A tryptophan on a loop near the N-terminus stands out at this site on a DUF427 domain-containing protein from Pseudomonadota. The structures and outcomes described here are plausible but untested predictions from a structural model.

Target: MSKSPGHQQWPEHKVQEQHLDQRVQVEINDEVVTESNDVIKVDEDHCPSRYYFPRSDVRMDKLEQSPATTKCPFKGAAHYYHLNLGDKKFEDAVWTYEEPYEEHRELKDRLAFYDDKFPDIHIELGYQE

Starting nanobody: QVQLVESGGGLVQAGGSLRLSCAASGSISSFNTLGWYRQAPGKQRELVAVIFYGIYREYADSVEGRSTISSDNAKNTVYLQLSSLKPEDTAVYYCNANRHEHYFTTGGDGYWGQGTQVTVSS

The two are predicted to dock like this:
């Protein structure tokens, strides 16, 4: 498995993936937007923990494509969605890697929620086998 | 709340050099990304240069080899040195600071300055 361009240049930077054994729920203003037992947790140096959900477990009807894109030299190019709940719009609150680098291929097409920017977004970890 | 103020723009002859400064009202060490973007009339805003995690530097292909991004944490200031300027470098240059683990290549959020105009005459 080839290393990302970022890891080739800065091998000390850690990006760790962990498939969780727990059910994870995303709740916004008391409304559950997603709930999944197939979540990948990412712990990256200098970053808060991120939780990557499969699209099949996410209310995709609440997501609107955004023109925003970002680049991570370790994970790849990210594309964003706005999250629409009732009259409220959370701009660029969800991102995905459509073409992650090979070492992070498990993140492909999964969705992450921007809970540290939007305090109304709550990610809750449940205890399940 | 952080305010960003760019300075150092102006009119310059092709082949010349310019140093842009971005003064922050707060600590720049709290941001994962610090960057310079530019927008020419009728075009999308594009990345010029970025420092992320305080360590890693990347440059757009259009300025590679003739630009240097740097920062001074003690002065809370980010710099962009441009040399061998071309008329195509004419744009409003914006400073951006963000706490994301990645940097924006198009649209996005974070803290933006109001911009400084650079005009390169032939």
């Amino acid at each position: 498995m080839s290393k990302s361009p970022g890891h080739q240049q800065w091998p000390e930077h850690k990006v760790q993936e962990q498939h969780l054994d727990q059910r994870v729920q995303v709740e916004i203003n008391d409304e559950v937007v997603t709930e999944s037992n197939d979540v990948i947790k990412v712990d990256e140096d200098h970053c808060p923990s991120r939780y990557y959900f499969p699209r099949s477990d996410v209310r995709m009807d609440k997501l609107e494509q955004s023109p925003a894109t970002t680049k991570c030299p370790f994970k790849g190019a990210a594309h964003y969605y706005h999250l629409n709940l009732g009259d409220k719009k959370f701009e660029d609150a969800v991102w995905t890697y459509e073409e992650p680098y090979e070492e992070h291929r498990e993140l492909k097409d999964r969705l992450a929620f921007y809970d540290d920017k939007f305090p109304d977004i709550h990610i809750e970890l449940g205890y399940q086998e | 709340q952080v305010q960003l103020v760019e300075s150092g723009g102006g009119l310059v002859q092709a082949g010349g050099s310019l140093r842009l400064s971005c003064a922050a009202s707060g600590s720049i060490s709290s941001f994962n990304t610090l960057g310079w973007y530019r927008q020419a009339p009728g075009k999308q805003r594009e990345l010029v240069a970025v420092i992320f995690y305080g360590i890693y530097r990347e440059y757009a292909d259009s300025v590679e080899g003739r630009s240097t991004i740097s920062s001074d944490n003690a002065k809370n200031t980010v710099y962009l040195q441009l040399s061998s300027l071309k008329p195509e470098d004419t744009a409003v240059y914006y400073c951006n600071a963000n706490r994301h683990e990645h940097y924006f290549t198009t649209g996005g959020d974070g803290y933006w300055g109001q911009g400084t105009q650079v005009t390169v005459s032939s």

Numbering is sequential along each chain, not by an antibody scheme. At the start, the binder's CDR2 loop lay against target Trp10, His46 and Pro73, while CDR3 followed the target strand from Thr69 to Cys72. Each variant changed the binder and was compared with the reference, the best design so far.

## Variant 1

The predicted outcome of Tyr103Gln + Asp109Trp for target engagement was no change. Gln103 stopped packing on target Lys71 but kept the backbone hydrogen bond to it. Trp109 traded a salt bridge with target Lys117 for packing on that lysine and Asp92. The reference stayed.

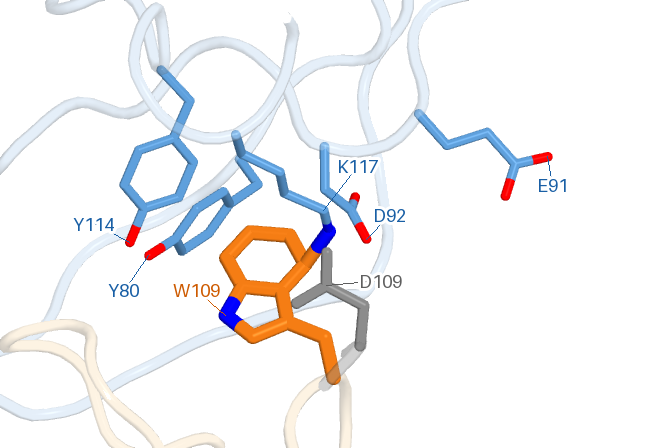
Asp109Trp near target Asp92 and Lys117, with the old side chain gray, the new one orange and target residues blue. In every panel, a dashed line is a polar contact in that particular model; the description keeps to bonds found in a majority of the models.

## Variant 2

Against the reference, Tyr53Asn + Tyr56Phe was computed to be equivalent and was not kept. Asn53 lost the hydrogen bond to target Glu44 and lay against Trp10 and His46. Phe56 shifted from target Trp10, His13 and Phe74 to Gly6, Gln9 and Pro73. Neither tyrosine hydroxyl seemed essential.

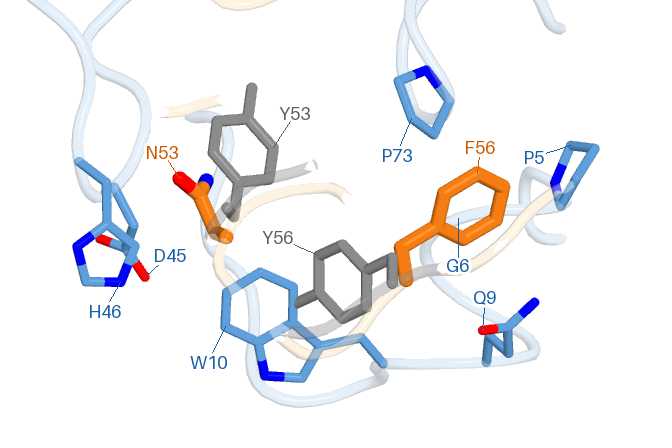
Tyr53Asn + Tyr56Phe with target Gln9, Trp10, His46 and Pro73.

## Variant 3

With Phe52Lys + His102Tyr, the binder was predicted to bind far less readily, and no reliable pose emerged. Phe52 had covered target Pro73, and His102 had hydrogen-bonded to target Thr70, Tyr80 and Tyr97. A charge on a nonpolar contact or a larger ring among those partners could each have been responsible.

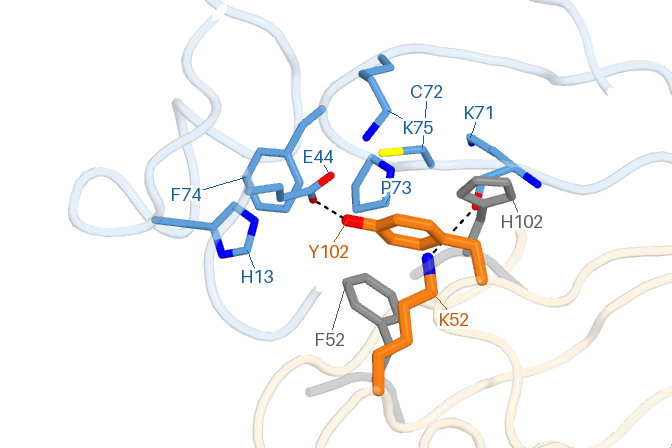
Phe52Lys + His102Tyr near target Lys71, Cys72 and Pro73.

## Variant 4

For Glu101Val + Phe104Asp, the predicted outcome was a loss, with the binder's placement uncertain. Valine could not keep Glu101's salt bridge to target Arg50, though it removed a like charge near Glu44. Aspartate put a charge where Phe104 had rested on target Thr70.

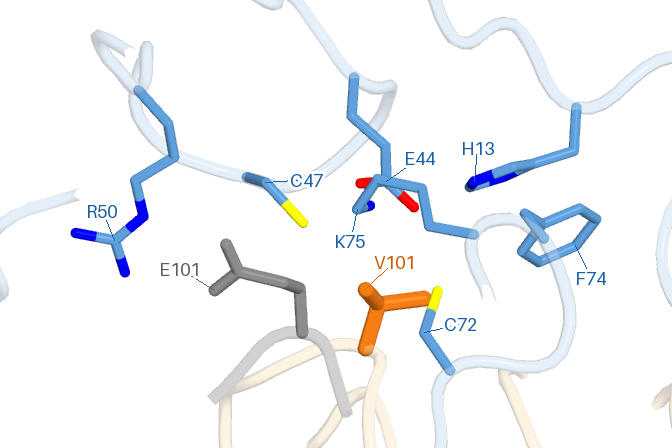
Glu101Val near target Glu44, Cys47 and Arg50.

## Variant 5

Tyr53Leu + Ile55Arg was computed to be better and became the reference. Leu53 settled against target Trp10 and His46. Ile55 had made no lasting contact, whereas Arg55 lay on target Trp10 and hydrogen-bonded to the Gln9 backbone. Arginine suits such a spot, offering a flat surface and hydrogen-bond donors, though either change may have helped.

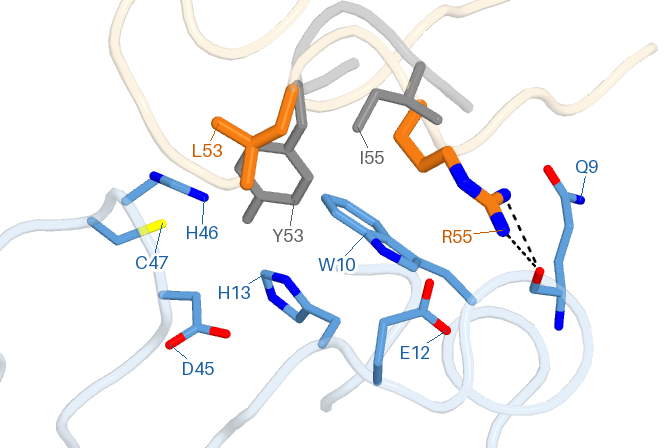
Tyr53Leu + Ile55Arg with target Gln9, Trp10 and His46.

## Variant 6

Carrying Leu53Thr + Thr105Ser, the binder was expected to bind less readily. Thr53 still touched target Trp10 and His46, but Ser105 lost the backbone and side-chain hydrogen bonds to target Thr69. Threonine's methyl branch may have helped hold the loop against that strand.

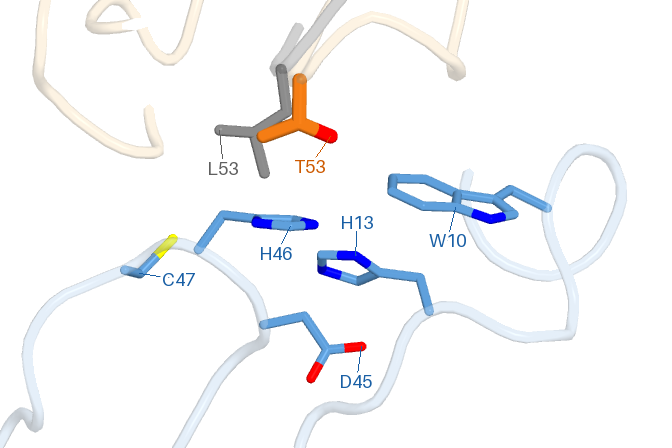
Leu53Thr beside target Trp10 and His46.

## Variant 7

The modelled outcome of Tyr56Phe + His102Tyr was a large loss. Phe56 kept the tyrosine's contacts and added target Pro5. Tyr102 reached target Tyr114 but gave up the hydrogen bonds to Thr70, Tyr80 and Tyr97 and the packing on Trp95. Since Phe56 had been tolerated in variant 2, the larger ring at 102 was the likelier cause.

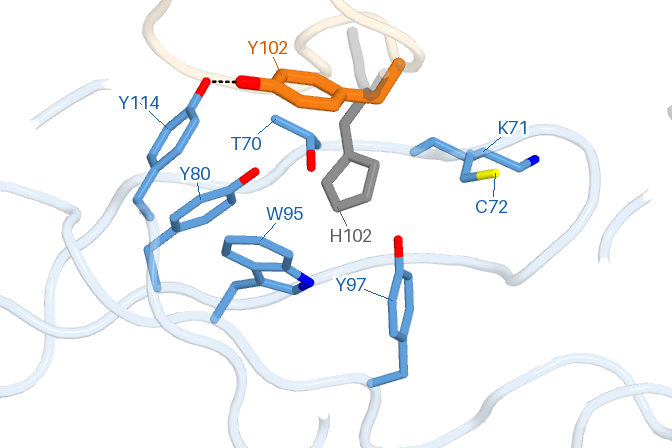
His102Tyr among target Thr70, Tyr80, Trp95, Tyr97 and Tyr114.

## Variant 8

Beside the reference, Arg55Phe + Thr105Asn was predicted to be far worse. Phe55 stayed on target Trp10 but could not hydrogen-bond to Gln9. Asn105 kept a hydrogen bond to target Thr69 but lost the backbone pairing, so both loops gave up a polar attachment.

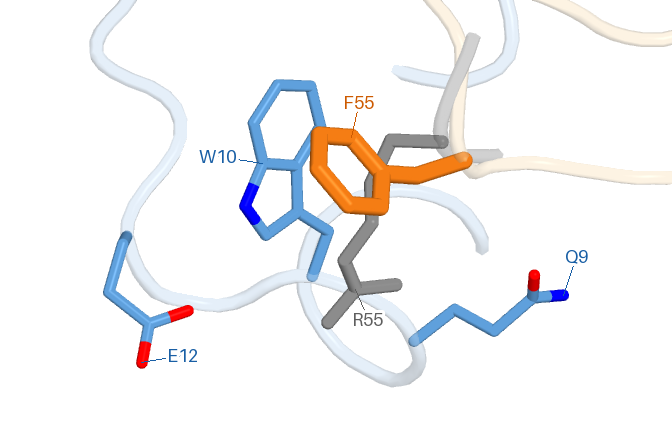
Arg55Phe beside target Gln9 and Trp10.

## Variant 9

With Phe52His + Tyr56Pro, predicted binding was far poorer and the pose unresolved. The original rings had together covered target Gly6, Gln9, Pro73 and Phe74. Histidine is more polar and proline restricts the backbone, and either might have disturbed that cover.

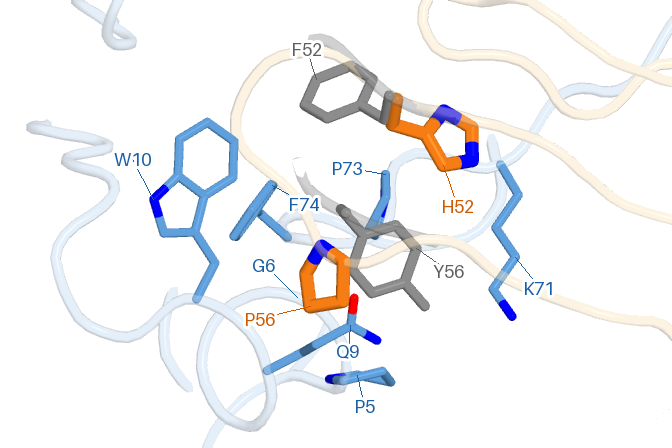
Phe52His + Tyr56Pro, laid onto the reference's pose, near target Gln9, Pro73 and Phe74.

## Variant 10

The predicted outcome of Arg57Gly + Thr105Ile was a loss. Gly57 only grazed target Gln9, where Arg57 had made a backbone hydrogen bond. Ile105, branched like threonine but lacking its hydroxyl, lost the hydrogen bonds to target Thr69, suggesting that shape alone was insufficient.

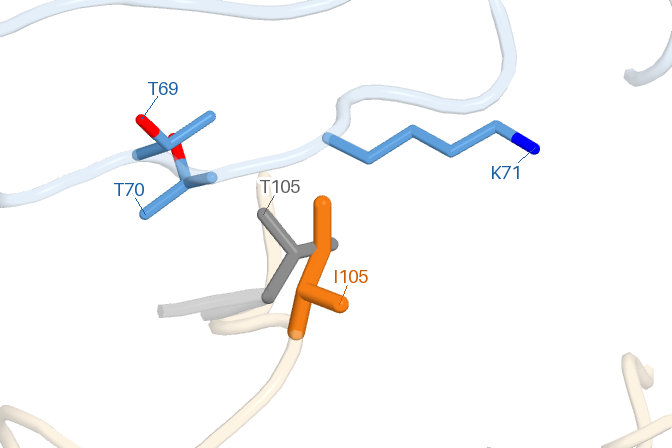
Thr105Ile beside target Thr69 and Thr70.

## Variant 11

Tyr56Gln + Gly108Tyr was computed to be far worse and gave no dependable pose. Glutamine replaced a ring that had lain on target Gly6, Gln9 and Pro73. Gly108 had no stable contact, but a bulky residue there may have altered CDR3's shape.

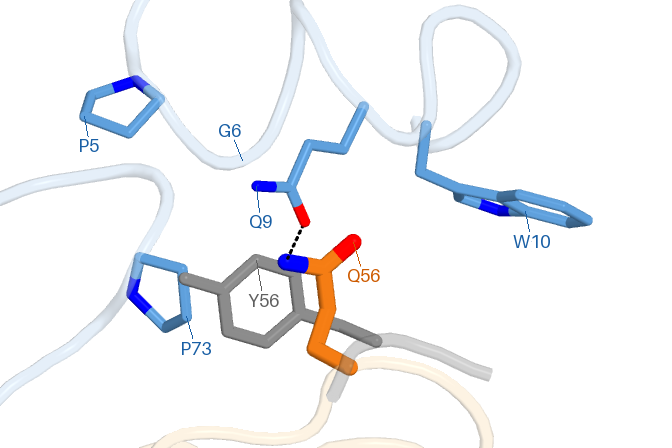
Tyr56Gln near target Gly6, Gln9 and Pro73.

## Variant 12

Given Leu53Phe + Tyr56Leu, the binder was predicted to bind more readily, and this became the reference. Phe53 added target His13 and Cys47 to its contacts with Trp10 and His46. Leu56 exchanged target Gly6 for Phe74 while keeping Gln9 and Pro73. Better nonpolar fit may have outweighed the loss of binder Glu58's salt bridge to target Lys71.

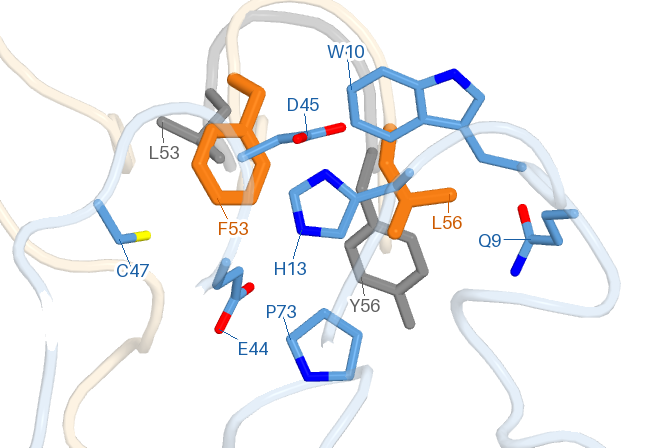
Leu53Phe + Tyr56Leu with target Trp10, His13, Cys47 and Pro73.

## Variant 13

For Phe52Tyr + Phe53Leu, the modelled outcome was a loss. Tyr52 stayed on target Pro73, reached Phe74 and hydrogen-bonded to Glu44, while Leu53 let go of target His13 and His46. The new hydroxyl may not have repaid the cost of leaving water, but the contacts did not settle this.

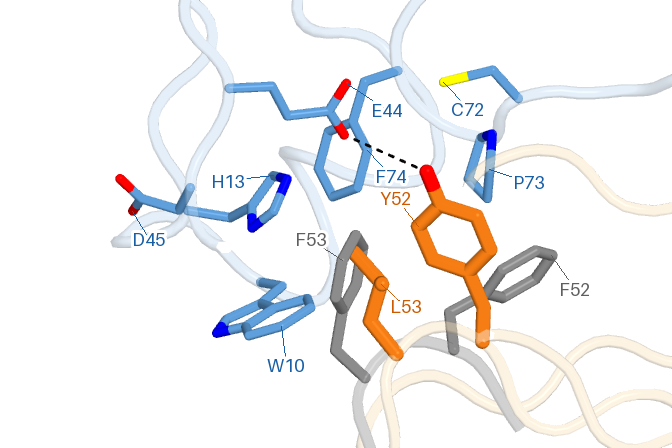
Phe52Tyr + Phe53Leu with target Trp10, Glu44, Pro73 and Phe74.

## Variant 14

Against the reference, Phe53Leu + Tyr103Leu was predicted to be far worse. Leu53 retained only target Trp10. Leu103 kept its hold on target Lys71 and added Pro73, but binder Thr106 lost a backbone hydrogen bond to target Thr69. These shifts did not readily explain so large a drop.

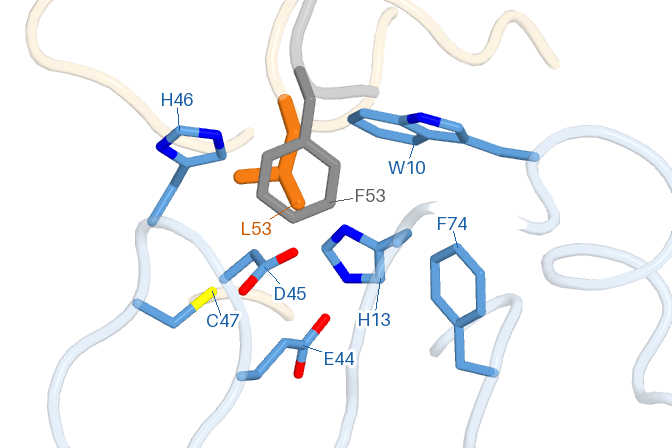
Phe53Leu near target Trp10, His13, His46 and Cys47.

## Variant 15

With Arg55Leu + Thr106Gln, the binder was expected to bind far less readily. Leu55 lay on target Trp10 as arginine had, whereas Gln106 lost all of threonine's hydrogen bonds to target Thr69. Loosening from that strand seemed the likelier explanation.

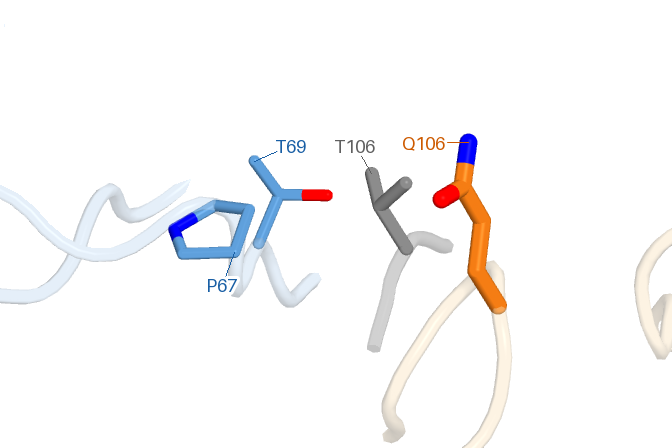
Thr106Gln near target Pro67 and Thr69.

## Variant 16

The predicted outcome of Phe53Leu + Phe104Ile was an improvement, and both changes were kept. Leu53 touched target Trp10 and Cys47, and Ile104 only brushed Thr69 and Thr70, where phenylalanine had packed on Thr70. Binder Phe52 gained target Phe74, and His100 switched its hydrogen bonding to target Tyr80. Phe53Leu had also appeared in two losses, which pointed toward Ile104, although its sparse contacts did not explain the gain.

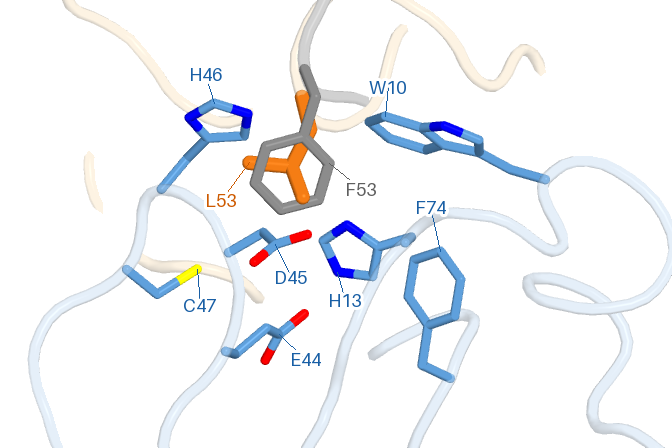
Phe53Leu beside target Trp10 and Cys47.

## What the target wants

The best design overall was variant 16, carrying Tyr53Leu + Ile55Arg + Tyr56Leu + Phe104Ile. It was predicted to be far better than the start, with a confidently modelled interface.

Final sequence: QVQLVESGGGLVQAGGSLRLSCAASGSISSFNTLGWYRQAPGKQRELVAVIFLGRLREYADSVEGRSTISSDNAKNTVYLQLSSLKPEDTAVYYCNANRHEHYITTGGDGYWGQGTQVTVSS

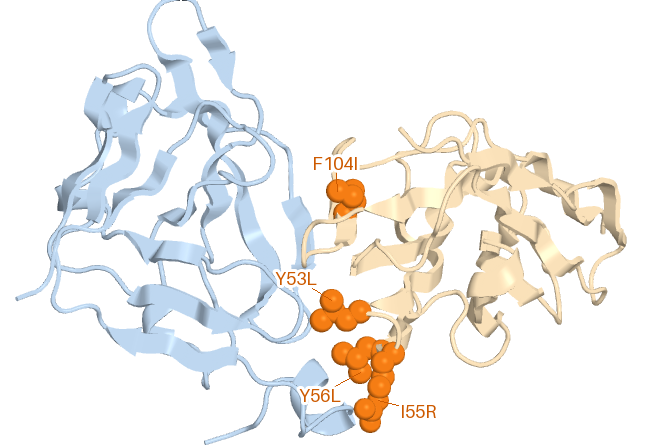
The whole final complex, with the target pale blue, the binder pale orange and side chains that differ from the start as orange spheres.

Because changes came in pairs, every preference is an inference. In CDR2, the predictions favored nonpolar cover over target Trp10, Pro73 and Phe74: phenylalanine at binder position 52, leucine or phenylalanine at 53 and leucine at 56, with arginine at 55 lying on the tryptophan.

In CDR3, they favored precise polar contacts. Binder His102 hydrogen-bonded to target Thr70, Tyr80 and Tyr97, the backbone at 103 paired with target Lys71, and threonines at 105 and 106 held target Thr69. Binder Glu101 supplied a charge for target Arg50, and position 104 did not need a ring.

The predictions argued against tyrosine at 102, replacing either threonine, and polar or charged substitutes for Phe52. Proline or glutamine at 56, nonpolar replacements for Arg55, valine at 101, leucine at 103, aspartate at 104, glycine at 57 and tyrosine at 108 appeared only in poorer variants, though each shared the blame with another change.